Biochemist: A loop tryptophan stands out at this site on our target, a zinc dependent phospholipase C family protein from Eubacteriales.

The target sequence is MATWGLHIRIAEGLLNRGYDFDEESFLVGNIGPDCGMPNEDWSKFEPPTEVSHWSDKGKKNIFADKFYNAYLDKEVNDRKEKSFLFGYYTHLLTDIEFKKLVSKKQKEDVNYQRLKTDKKFIWTIKEDWYDLDHLYFRDNPESIFFRVFQNIKYFPDYLDYYPKGAIIQRIKYITEFYQNPSENLDREYKYLTKEEMNSFLDKTLDFIDNDLKLKLV

The starting minibinder is MKLTKEQKAEFKAFKTELFKQSKPYDLLKVFREIADFAKDKFGFVDEDDEVDGFYDFDDDGYIILVPPN

A model of the two together, with the target as the first chain:
Amino acid sequence: MATWGLHIRIAEGLLNRGYDFDEESFLVGNIGPDCGMPNEDWSKFEPPTEVSHWSDKGKKNIFADKFYNAYLDKEVNDRKEKSFLFGYYTHLLTDIEFKKLVSKKQKEDVNYQRLKTDKKFIWTIKEDWYDLDHLYFRDNPESIFFRVFQNIKYFPDYLDYYPKGAIIQRIKYITEFYQNPSENLDREYKYLTKEEMNSFLDKTLDFIDNDLKLKLV
Amino acid sequence: MKLTKEQKAEFKAFKTELFKQSKPYDLLKVFREIADFAKDKFGFVDEDDEVDGFYDFDDDGYIILVPPN
Repeated sequence: MATWGLHIRIAEGLLNRGYDFDEESFLVGNIGPDCGMPNEDWSKFEPPTEVSHWSDKGKKNIFADKFYNAYLDKEVNDRKEKSFLFGYYTHLLTDIEFKKLVSKKQKEDVNYQRLKTDKKFIWTIKEDWYDLDHLYFRDNPESIFFRVFQNIKYFPDYLDYYPKGAIIQRIKYITEFYQNPSENLDREYKYLTKEEMNSFLDKTLDFIDNDLKLKLV
Repeated sequence: MKLTKEQKAEFKAFKTELFKQSKPYDLLKVFREIADFAKDKFGFVDEDDEVDGFYDFDDDGYIILVPPN
């Protein structure tokens, strides 16, 4: 739903607000739900989307509160594990907010109307979404992606519904994805602009910050 | 739309080879190629009201849209 780079940017923004999380573990948690292991033709993921995203009807209804109650509404003694679990929770909240943005675009943005008659057009729209990530990383070499994420070689498996090694395998995949940016990043963005993405980030960071302040003890 | 046993095998073989040859940075291109293959080979038209994923088939042979995550 939201791009991997968007989740990395949300994690960066929250860490910059002074939360006492283990930086690496919180960052990995923020990509955690997207770490399902694909089969050889990518027709299935283990765990399936509804398990990894705590959702039903695909990703239509994401139950972030159910994840929180299962793993975080209790004492978690290990700081790295706690930071990963809060990152995972943060990802679920971000996906909920991004779905609202996309739903609004589908209803109100003339550039999204072709989706009504051509579902494959989503891949053209998503090129803008992912290229905004590439643009951010190009222009921000001090980003947590370069400083922390791309250097991760090992990560423990904290959740039993993931196959062994699924998390680290996805970290390596995401790292290679963003180390190889597409060409022509200074192009026009029709389907999501830098300004719209930055506004979304600011609002979503404030929302999550308010939620976490109620939950941290 | 329902695929025959032979069509399912052809689609699976196409996707398997495509992912085997692809790098992570080709991912959006791969999804576009999968969608084009399903349309060109099987005449698939997707009516899903939320846009996510790529074309595949279920255990009964109907073409479905699978999330890319």

Structural biologist: That is the target's W42, and its W123 lies at the same site. All structures and binding changes here are computed predictions, not observations.

Biochemist: The first step combines binder edits F31N, D48E and V51I. F31, in helix 2, rests against both those tryptophans. In a loop, D48's backbone hydrogen-bonds to target K119, and V51 grazes target Q106, K119 and I122. Is this a stronger or weaker candidate?

Structural biologist: Far weaker, by prediction, with no reliable pose. The three edits can't be separated, and the start remains the working design.

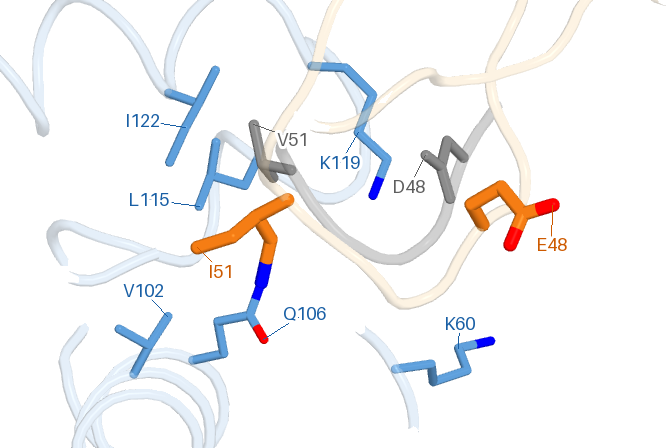
V51I and D48E near target Q106, K119 and I122, with old side chains gray, new ones orange and target residues blue. These views use one predicted model apiece and draw its polar contacts as dashes; some don't hold up in repeat predictions, and the text doesn't count them.

Biochemist: The binder's last residue, N69, brushes target D34, G36 and F45, among others. Would I regret ordering N69D?

Structural biologist: Probably; predicted binding gets much worse. No clear placement emerges. Another carboxylate beside the chain's own may be unwelcome near target D34.

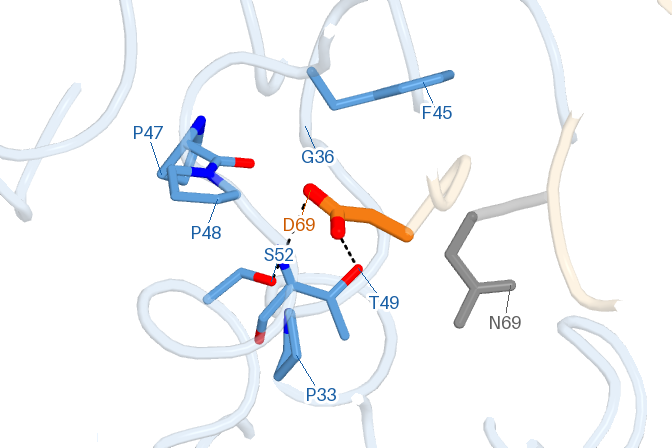
N69D near target P33, G36 and F45.

Biochemist: Binder loop residue D52 forms a salt bridge with target K126. After D52T, how well does it bind?

Structural biologist: Far less well, the predictions say. Its contacts are uncertain, but neutral threonine cannot replace that charge pair, which probably matters.

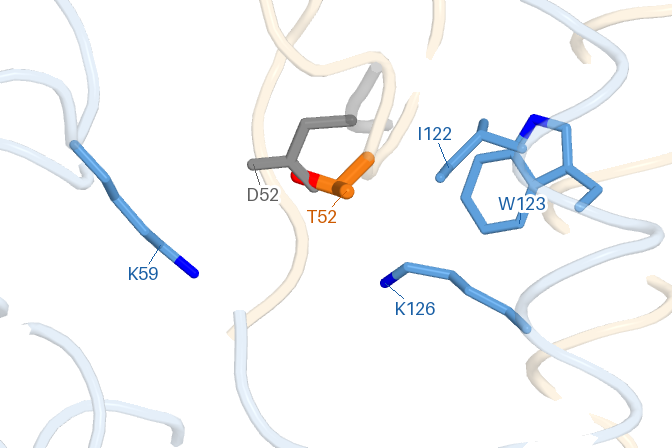
D52T near target I122, W123 and K126.

Biochemist: Y55, on the binder's first strand, leans on target K120. Does Y55E weaken binding?

Structural biologist: Yes, the predicted loss is large, and no pose is convincing. Glutamate could pair with lysine, so perhaps the ring is needed for packing or for the binder's fold.

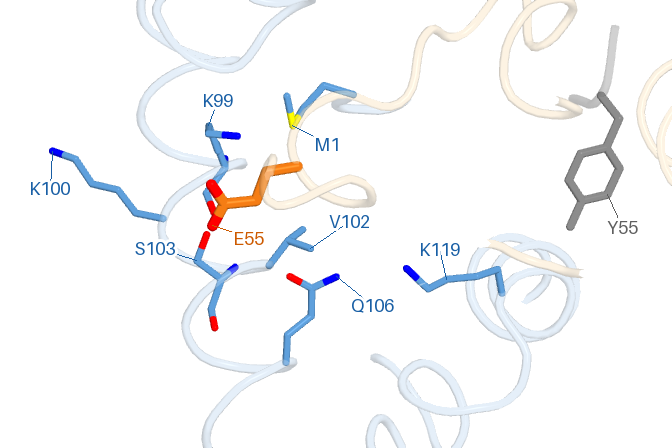
Y55E overlaid on the earlier pose, near target V102, Q106 and K119.

Biochemist: L28, in binder helix 2, nestles against target W123, E127 and Y130. Does L28S bind more tightly or more loosely than the working design?

Structural biologist: Much more loosely, as modelled, without a dependable pose. Serine is presumably too small and polar to cover those aromatic surfaces.

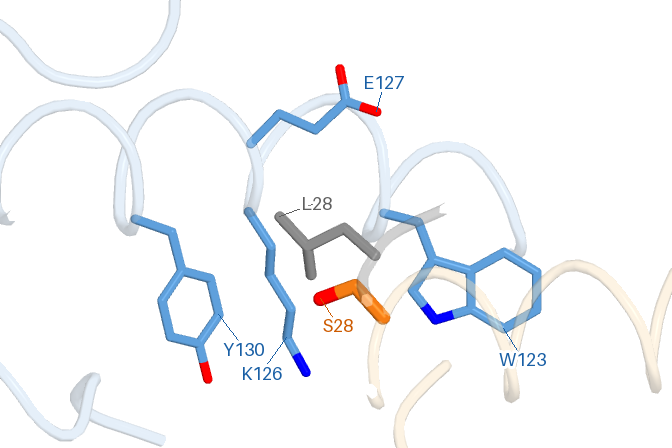
L28S near target W123, E127 and Y130.

Biochemist: Back to binder D48, whose backbone bonds to target K119. Does D48S bind more tightly?

Structural biologist: Yes, it is predicted to, and it becomes the working design. The backbone bond stays, and the binder's tail gains contacts with target G36, T49 and G58, though binder K12 stops packing against target D41. The local contacts don't explain the gain.

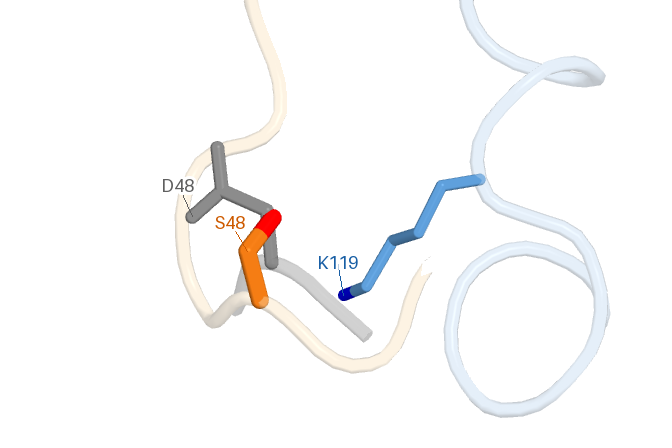
D48S beside target K119.

Biochemist: Y25, early in binder helix 2, now lies against target N180. Is Y25S a stronger or weaker candidate?

Structural biologist: Stronger, it seems from the predictions, so it is carried forward. Serine only skims target F177 and N180, suggesting that a bulky ring costs more here than it contributes.

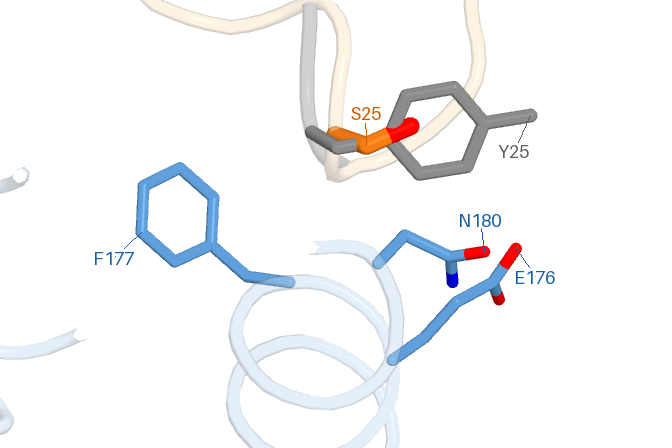
Y25S near target E176, F177 and N180.

Biochemist: In the binder's tail, P68 makes backbone hydrogen bonds to target T49 and K59. Is P68V an order I'd regret?

Structural biologist: Not really; expected binding is about unchanged, and proline stays. Valine keeps only the K59 bond, so neither the ring nor the T49 bond looks essential.

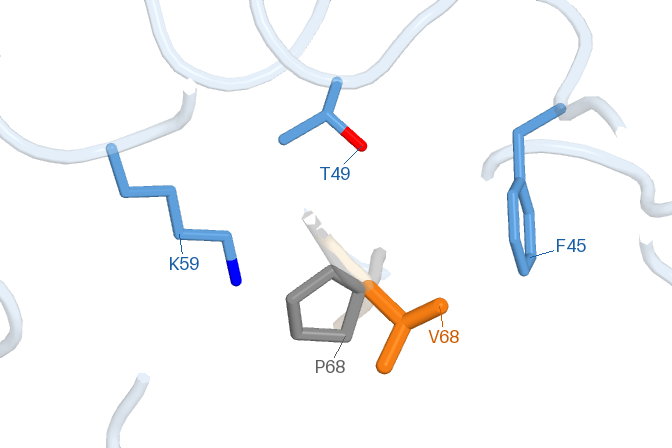
P68V near target F45, T49 and K59.

Biochemist: R32, in binder helix 2, bonds to the backbone of target W123 and pairs with target E127. How is binding after R32Q?

Structural biologist: Predicted to be far poorer. There is no trustworthy pose, but glutamine is shorter and uncharged, so arginine's reach and charge probably count.

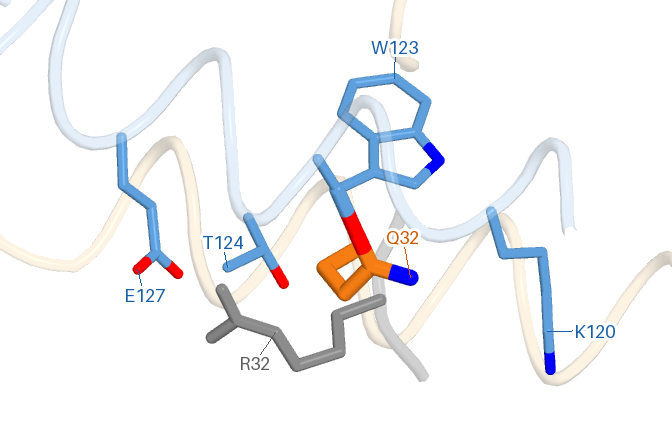
R32Q near target W123, T124 and E127.

Biochemist: Binder loop residue G53 hardly reaches target W123. Does G53I make a weaker binder?

Structural biologist: No, computed binding is about the same, and glycine stays. Isoleucine settles against target I122, apparently without net benefit.

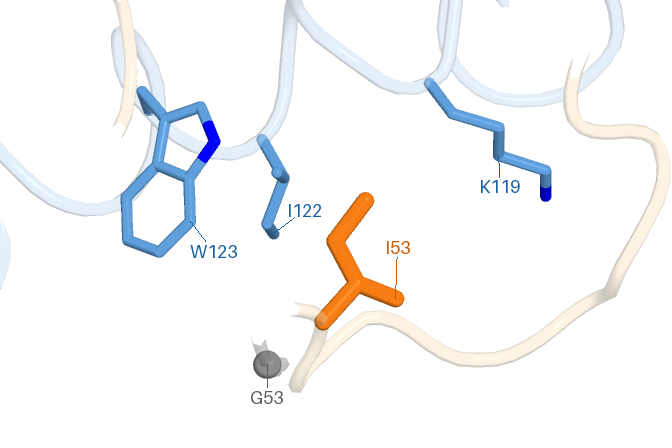
G53I near target K119, I122 and W123.

Biochemist: K15, in binder helix 1, lies against target D41 in a salt bridge. Does K15E bind more tightly or more loosely?

Structural biologist: Far more loosely in the prediction, which leaves its placement unresolved. Putting one acid opposite another likely turns attraction into repulsion.

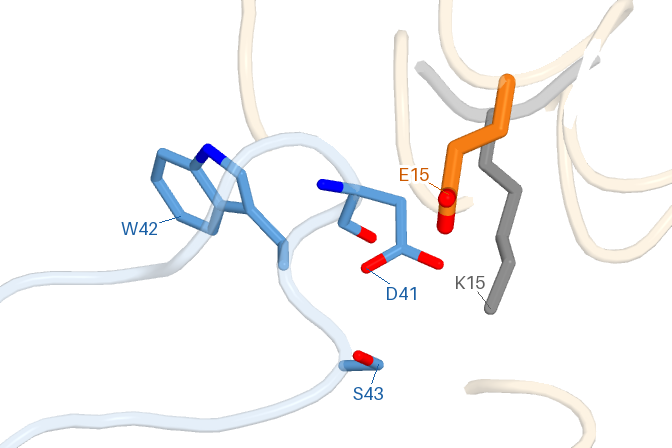
K15E overlaid on the earlier pose, near target D41, W42 and S43.

Biochemist: Binder loop residue D49 has only glancing contact with target Q106 and K119. Does D49L bind more tightly than the working design?

Structural biologist: No; predicted binding is weaker. Leucine finds no lasting partner, the binder shifts, and its tail loses hydrogen bonds to target K59 and G36. Perhaps aspartate helps hold the loop's shape.

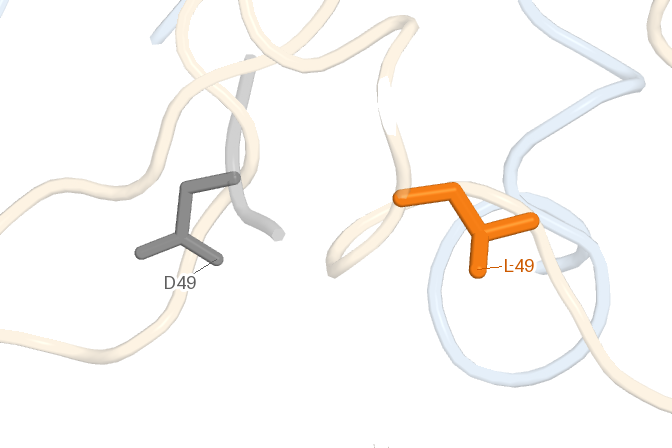
D49L, with the old binder overlaid on the new pose and no target residue close enough to draw.

Biochemist: Binder F31 still sits against target W42 and W123. Would F31G be a stronger or weaker candidate?

Structural biologist: Far stronger, according to the predictions, and it joins the working design. Glycine's backbone hydrogen-bonds to W123. Binder L28, F54 and V66 gain packing against target K126, W123 and S43, respectively, although binder K15 loses its salt bridge. Removing the ring plausibly lets the surfaces fit more closely.

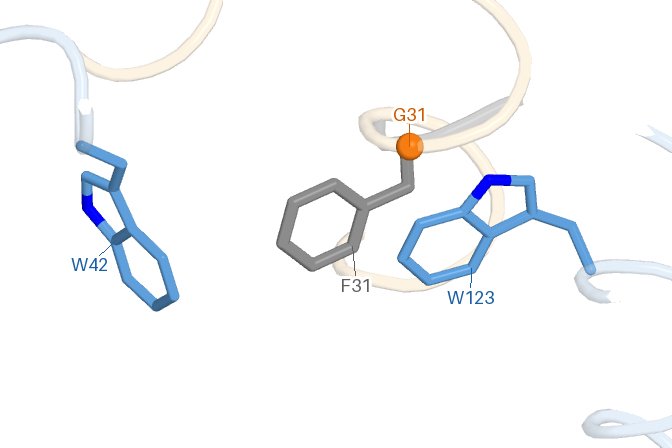
F31G beside target W42 and W123.

Biochemist: The next step combines K15N, D56A and F57P. Binder K15 still touches target D41. On the first strand, D56 contacts target S43 close to D41, while F57 has no steady target partner. Would I regret this order?

Structural biologist: No, predicted binding improves, and all three are kept. N15 touches D41, A56 touches S43, and P57 grazes S43. Binder D46 and D59 gain salt bridges to target K119 and K44, while binder K12 loses its bridge to target E40, and P67 in the tail loses contacts. Relieving repulsion between D56 and D41 may help, but no edit is isolated.

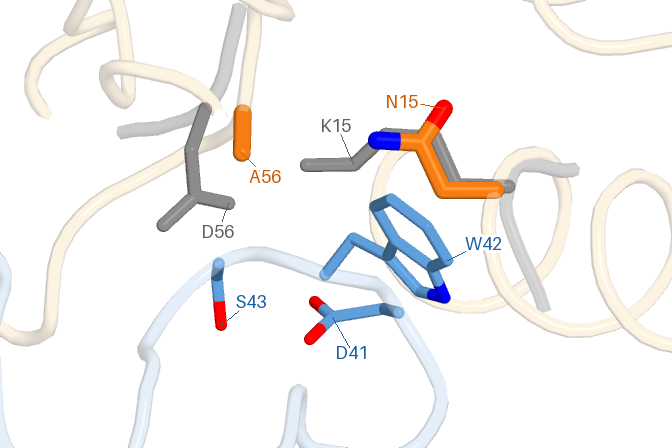
D56A and K15N near target D41, W42 and S43.

Biochemist: Now F19H, P57V and P67D together. F19, in binder helix 1, covers target D41 and W42, P57 grazes target S43, and P67 rests on target T49. How well does this variant bind?

Structural biologist: About as well as before, by prediction, so none is kept. H19 holds the same partners, V57 makes only light contact, and D67 forms a salt bridge with target K59. The edits may be neutral or may offset one another.

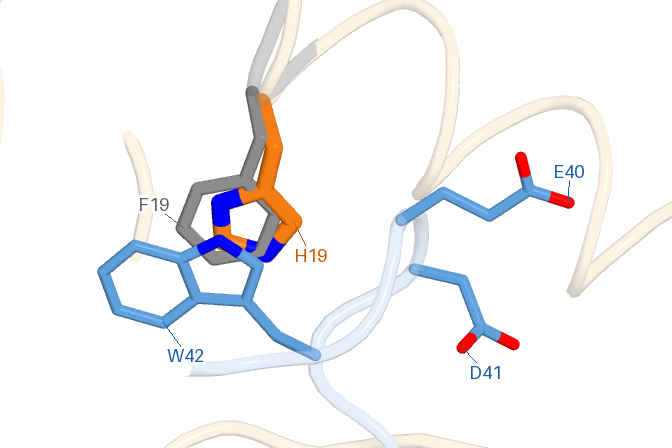
F19H near target E40, D41 and W42.

Biochemist: Binder G31 has that backbone bond to target W123. Does G31L weaken binding?

Structural biologist: Yes, modelled binding is far weaker. Leucine presses against W123 in place of the hydrogen bond, and binder D36 and E50 lose contacts with target K120 and K119. As with phenylalanine, a side chain here seems to obstruct the fit.

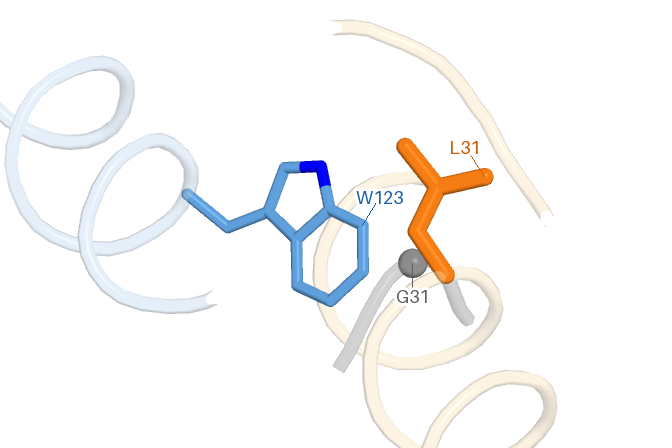
G31L beside target W123.

Biochemist: Which design ranks best overall?

Structural biologist: The one carrying K15N, Y25S, F31G, D48S, D56A and F57P. It is predicted to bind far better than the start, with a confidently modelled interface.

Its sequence is MKLTKEQKAEFKAFNTELFKQSKPSDLLKVGREIADFAKDKFGFVDESDEVDGFYAPDDDGYIILVPPN

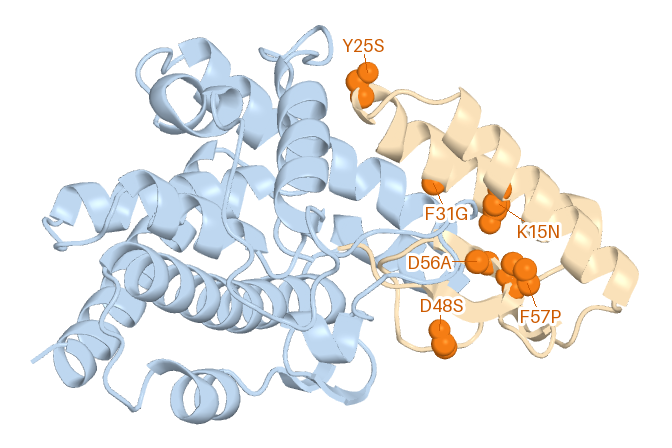
The final complex, with the target pale blue, the binder pale orange and side chains that differ from the start as orange spheres.

Biochemist: So what does this target want from a binder?

Structural biologist: The predictions favor nonpolar cover for its aromatic residues: binder F19, L27 and F54 on target W42, P24 on Y173 and F177, and L28 on W123 and Y130. Of these, only L28 is edited alone. At binder position 31 they favor glycine, whose backbone can meet W123.

They also favor matched charges, with binder R32 facing target E127 and binder D52 facing target K126. Elsewhere in the binder, serine suits positions 25 and 48, and neutral residues at 15 and 56 fit near target D41. Avoid bulk at 31, serine at 28, leucine at 49, neutralizing 32 or 52, and acids at 15, 55 or 69.